A tryptophan, followed by a proline in one of the target's loops, was the most distinctive residue of this site on a P-II family nitrogen regulatory protein from Treponema parvum. The binder was a helical minibinder of 93 residues. Every structure and binding outcome here came from computation, not from experiment.

Target sequence: MPDTGDEKIKLRRLEIICSQSIAEDMLEGFKYKKIKCYTQFPSVMGSGYSVPKLGDSIWPQLNTMFIVYCTKDDAKKIRELITDLRKQYVGEGLACYVSKAKEW

Starting binder: GESFEELKEIARKQGNKASLLGIEFSEEVVKQFKNGLSSELINEYLDRVLTEDFSPKDKRRLIRQLLSNAEFAKLNGKMKNADEIIEKLKAEL

The binder's first two helices lay against the target's Leu54, Trp59, Pro60 and Val90, while its fourth met Ser21, Leu62 and several acidic residues. Each variant was made from the best design so far, called the reference, and compared with it.

## Variant 1: position 68

The replacement p.Ser68Arg changed a fourth-helix serine that hydrogen-bonded to the backbone of target Leu62. Predicted association was strongly disfavored relative to the reference. The arginine only grazed target Gln20 and Leu62, and although binder Ser19 gained contacts, the second helix lost its packing on target Pro60. The long side chain probably did not fit so near the target's backbone.

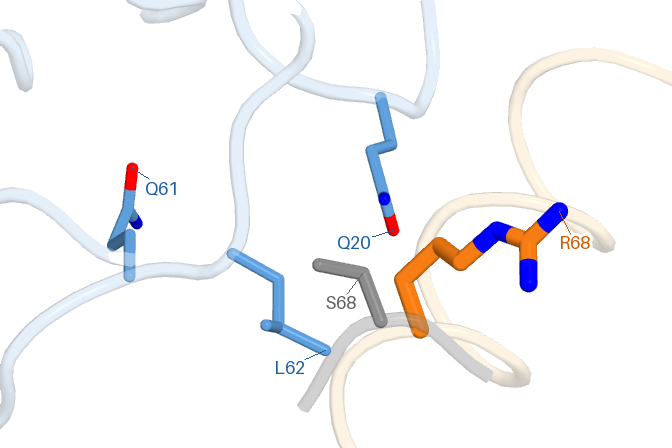
The p.Ser68Arg replacement near target Gln20, Gln61 and Leu62, with the old side chain gray, the new one orange and target residues blue. Dashes in these pictures mark polar contacts in a single prediction; the description keeps to bonds found in a majority of the models.

## Variant 2: position 57

In the same helix, p.Lys57Phe removed a lysine salt-bridged to target Asp25 and Glu28. The predicted effect on binding was a large reduction. The ring packed against target Asp25 and Tyr89, but a bulky, uncharged group was presumably a poor neighbor for carboxylates.

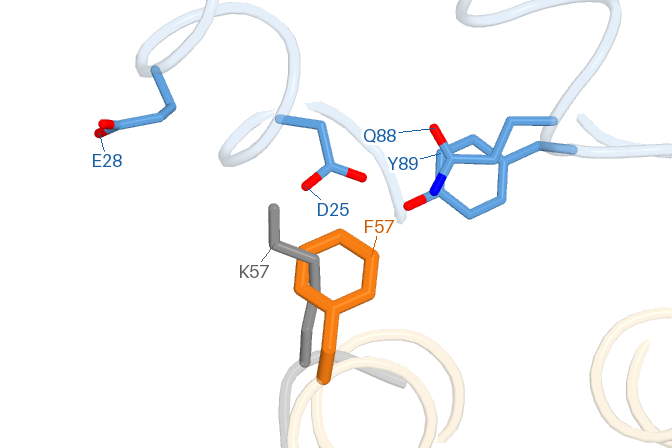
The p.Lys57Phe replacement with target Asp25, Glu28, Gln88 and Tyr89.

## Variant 3: position 65

The fourth-helix glutamine changed by p.Gln65Lys had only brushed target Ser21 and Glu92. The change boosted predicted binding, and this variant became the reference. The lysine lay against Glu92 and formed a salt bridge with it, which likely outweighed binder Arg61 losing touch with target Ile22.

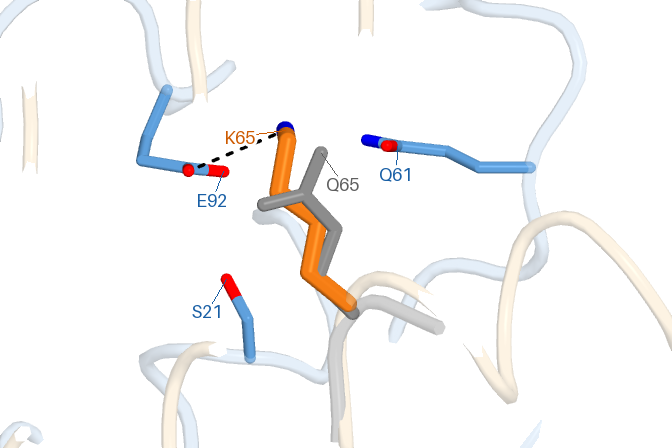
The p.Gln65Lys replacement with target Ser21, Gln61 and Glu92.

## Variant 4: position 72

Further along that helix, p.Phe72Arg exchanged a ring resting on target Met45, Pro60, Gln61 and Leu62. Modelled association was on par with the reference, which was retained. Arginine covered the same residues and hydrogen-bonded to the Gln61 backbone, so its aliphatic stem apparently stood in for the ring.

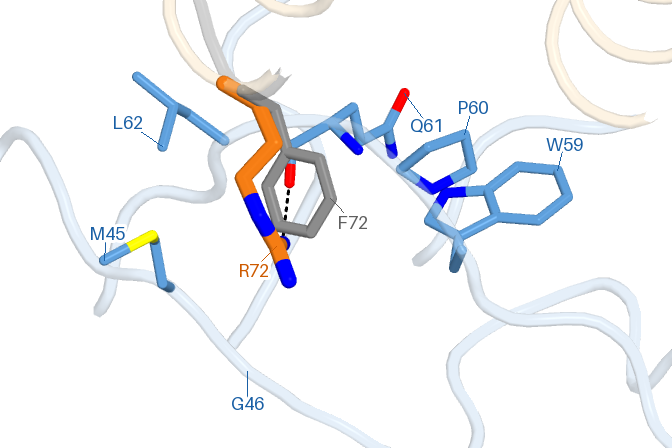
The p.Phe72Arg replacement with target Met45, Pro60, Gln61 and Leu62.

## Variant 5: positions 2 and 45

Here p.Glu2Leu, in the N-terminal loop, came with p.Tyr45Met in the third helix; neither original residue contacted the target consistently. The computed effect on binding was neutral, and neither was kept. The leucine skimmed target Pro52 and the methionine made no lasting contact, suggesting both lay outside the interface proper.

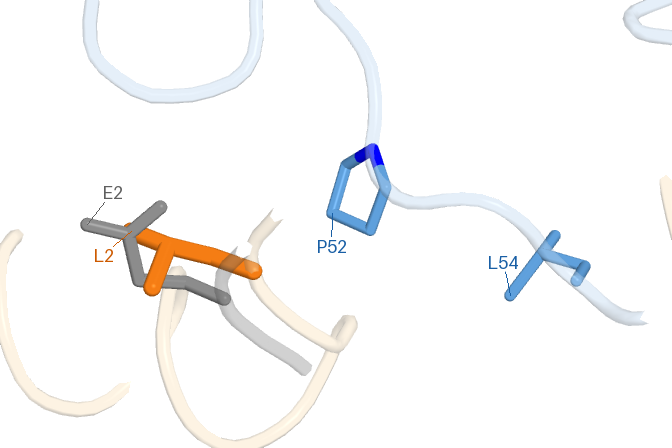
The p.Glu2Leu replacement with target Pro52 and Leu54.

## Variant 6: position 2

With p.Glu2Asn, the same unengaged glutamate became a neutral amide. Predicted binding was essentially unaltered, and the reference stood. The asparagine came only lightly against target Lys53 and Leu54, probably too loosely to matter.

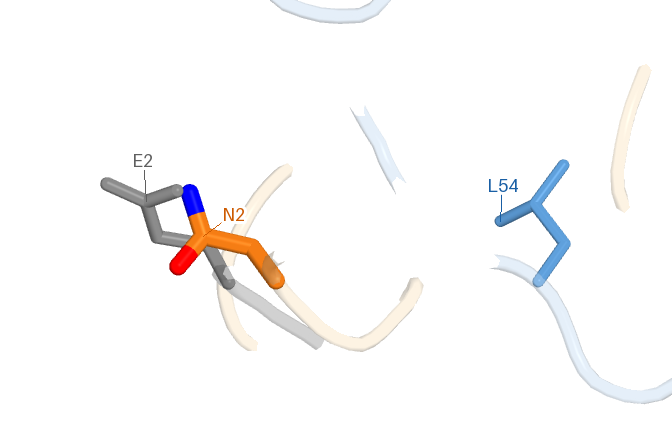
The p.Glu2Asn replacement beside target Leu54.

## Variant 7: position 4

In the first helix, p.Phe4Tyr added a hydroxyl to a ring packed against target Trp59. Association was predicted to match the reference, so phenylalanine stayed. The tyrosine leaned on target Leu54 instead, seemingly trading one hydrophobic partner for another.

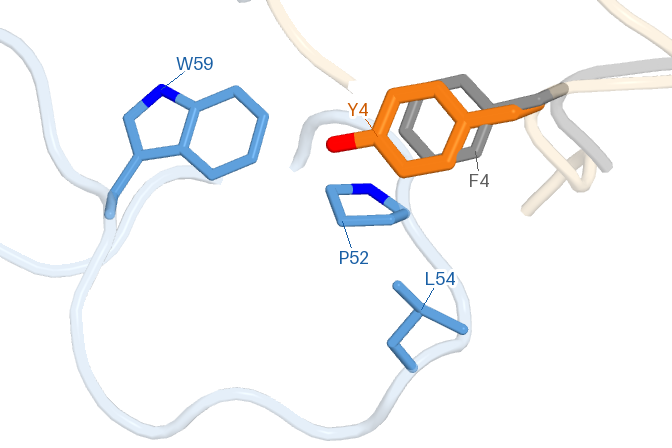
The p.Phe4Tyr replacement with target Pro52, Leu54 and Trp59.

## Variant 8: positions 16 and 26

This variant combined p.Asn16Glu, at a loop residue hydrogen-bonded to the backbone of target Gln88, with p.Ser26Ala, at a second-helix residue against target Trp59. The modelled effect on binding was neutral, and the pair was dropped. The glutamate lost the hydrogen bond, while the alanine still met Trp59, a contact that appeared not to need a hydroxyl.

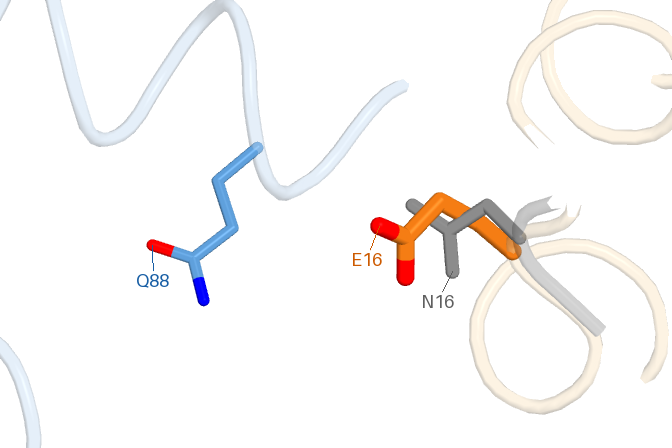
The p.Asn16Glu replacement beside target Gln88.

## Variant 9: position 16

On its own, p.Asn16Ser shortened the asparagine that bonded to target Gln88. This left predicted binding about where it was, and it was not adopted. The serine made no persistent contact, implying that the hydrogen bond had contributed little.

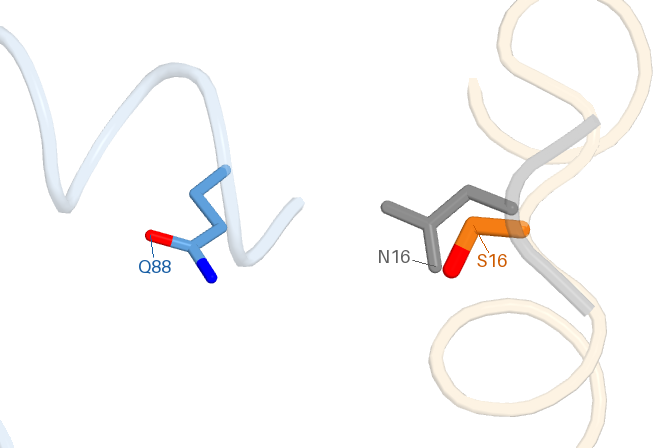
The p.Asn16Ser replacement beside target Gln88.

## Variant 10: position 30

In the second helix, p.Val30Leu lengthened a valine that had no stable target contact in the reference. Computed association was level with the reference, and valine remained. The leucine reached target Leu54, but the extra packing was perhaps too small to register.

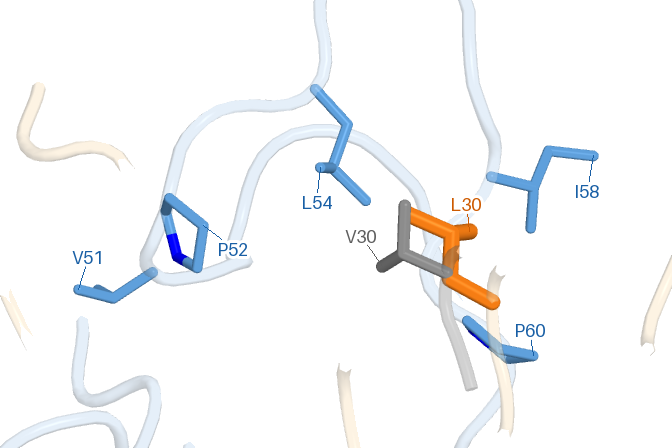
The p.Val30Leu replacement with target Pro52, Leu54, Ile58 and Pro60.

## Variant 11: positions 61 and 72

The fourth helix received both p.Arg61Tyr and p.Phe72Tyr. The arginine had packed on target Ser21 and Tyr89 and salt-bridged to Glu92; the phenylalanine had covered target Met45 and Pro60 through Leu62. The predicted effect on binding was an improvement, and both entered the new reference.

Binder Tyr61 lay against target Ser21, Ile22, Tyr89 and Glu92 and hydrogen-bonded to the last, while binder Tyr72 kept the phenylalanine's partners. Binder Ser19 gained a hydrogen bond to the target Gln88 backbone. The broader packing at position 61 was a plausible cause, though the two replacements could not be separated. Binder Lys57 lost its salt bridges, so their loss alone probably did not explain variant 2.

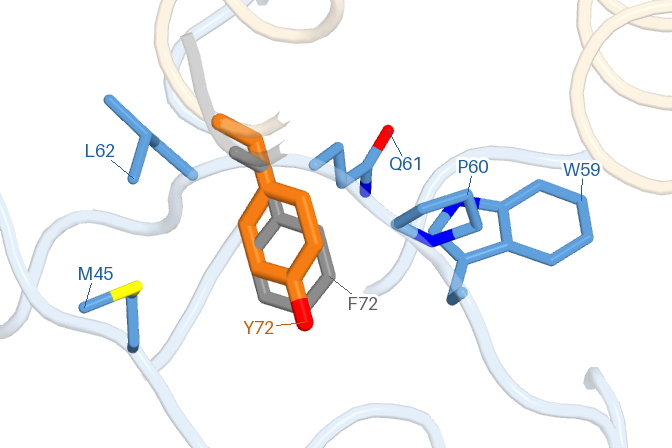
The p.Phe72Tyr replacement with target Met45, Pro60, Gln61 and Leu62.

## Variant 12: position 61

With p.Tyr61Leu, an aliphatic side chain replaced the ring set among target Ser21, Ile22, Tyr89 and Glu92. The change severely impaired predicted binding and was discarded. Leucine held Ser21 and Tyr89 but reached neither Ile22 nor Glu92. Unlike arginine and tyrosine, it offered Glu92 no polar partner, a likely reason for the drop.

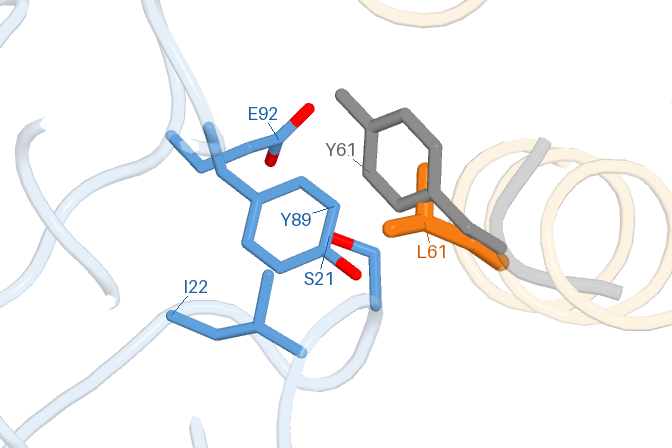
The p.Tyr61Leu replacement with target Ser21, Ile22, Tyr89 and Glu92.

## Variant 13: position 2

The replacement p.Glu2Lys reversed the charge of a residue that now grazed target Lys53 and Leu54. Predicted association was comparable to that of the reference, which stayed. The lysine merely brushed target Pro52 and Lys53, and binder Lys57 regained its salt bridge to target Asp25 without evident benefit.

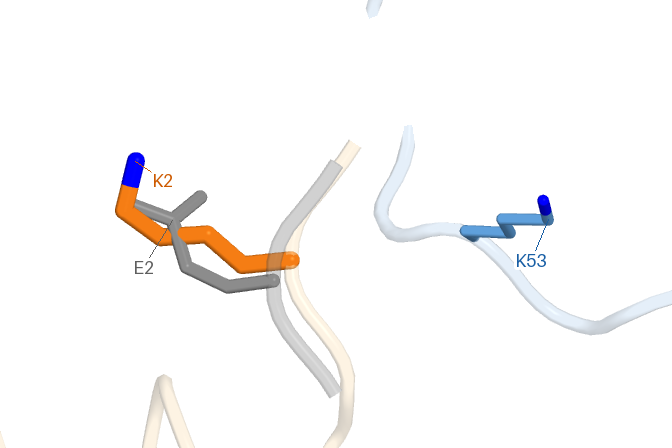
The p.Glu2Lys replacement beside target Lys53.

## Variant 14: positions 68 and 71

In the fourth helix, p.Ser68Met was paired with p.Glu71Phe. The serine had hydrogen-bonded to the target Leu62 backbone, and the glutamate had skimmed target Gln20 and Leu62. The computed effect on binding was a reduction, so neither was kept. Methionine packed against target Gln20 and Ser21 without that bond, phenylalanine hardly reached Leu62, and contacts around target Trp59 shifted. Bulk at position 68 was a suspect, as in variant 1, but the phenylalanine may have contributed.

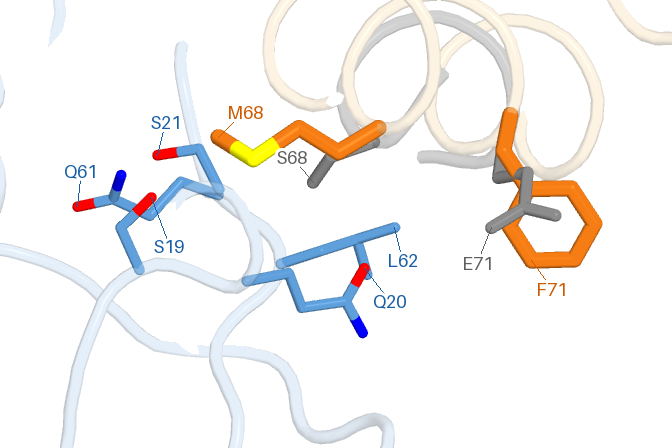
The p.Ser68Met and p.Glu71Phe replacements with target Gln20, Ser21, Gln61 and Leu62.

## Variant 15: position 72

With p.Tyr72Met, a flexible chain replaced the ring over target Met45, Pro60, Gln61 and Leu62. Modelled binding did not change appreciably, and tyrosine was retained. Methionine covered the same residues, while target Trp59 exchanged binder Phe4 and Ser26 for Val29 and Phe33. This patch seemed to need nonpolar coverage rather than aromaticity.

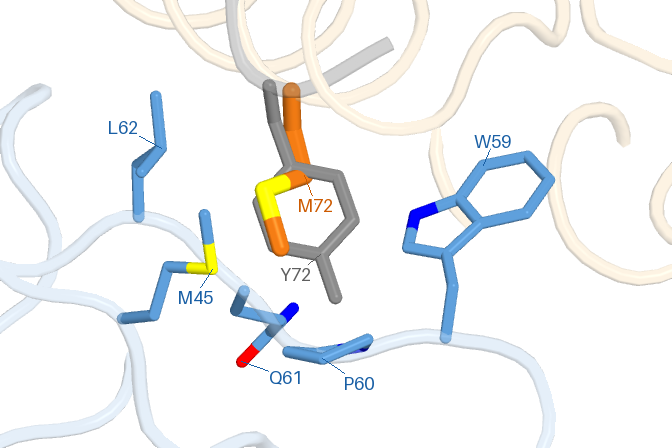
The p.Tyr72Met replacement with target Met45, Pro60, Gln61 and Leu62.

## Variant 16: positions 2 and 23

Here p.Glu2Asp, at the loop residue grazing target Lys53 and Leu54, accompanied p.Ile23Met, at a second-helix residue resting on target Val90 and Gly91. Association was predicted to be on par with the reference, and neither was adopted. The aspartate just brushed target Pro52, and the methionine kept the isoleucine's partners, apparently serving as an equivalent hydrophobe.

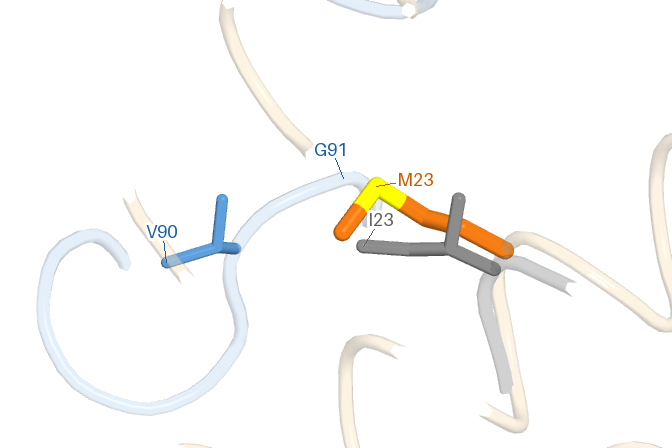
The p.Ile23Met replacement with target Val90 and Gly91.

## The resulting design

The best design was variant 11, carrying p.Arg61Tyr, p.Gln65Lys and p.Phe72Tyr. Its interface was modelled with confidence, and it was predicted to bind far better than the start.

Final binder: GESFEELKEIARKQGNKASLLGIEFSEEVVKQFKNGLSSELINEYLDRVLTEDFSPKDKRYLIRKLLSNAEYAKLNGKMKNADEIIEKLKAEL

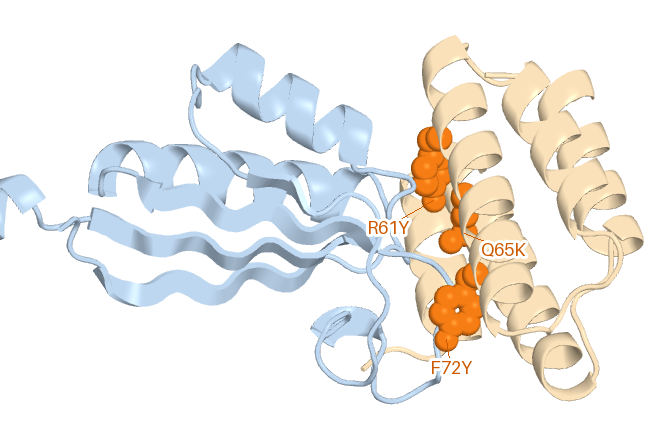
The whole final complex, with the target pale blue, the binder pale orange and side chains that differ from the start as orange spheres.

The predictions favored a fourth helix built around target Glu92, with a tyrosine at binder position 61 to pack among target Ser21, Ile22 and Tyr89 while donating a hydrogen bond, and a lysine at 65 for the salt bridge. They also favored a small serine at 68 against the target Leu62 backbone. Position 72 accepted every large side chain tried over target Met45 and Pro60.

Binder Arg60 and Arg64 paired with target Glu24, and the first two helices covered target Leu54, Trp59, Pro60 and Val90 with mostly hydrophobic side chains. Conservative changes in those two helices made little predicted difference, as did every change at loop positions 2 and 16. The predictions argued against bulk at 68, a short nonpolar residue at 61, and phenylalanine in place of binder Lys57 beside the target's acidic patch.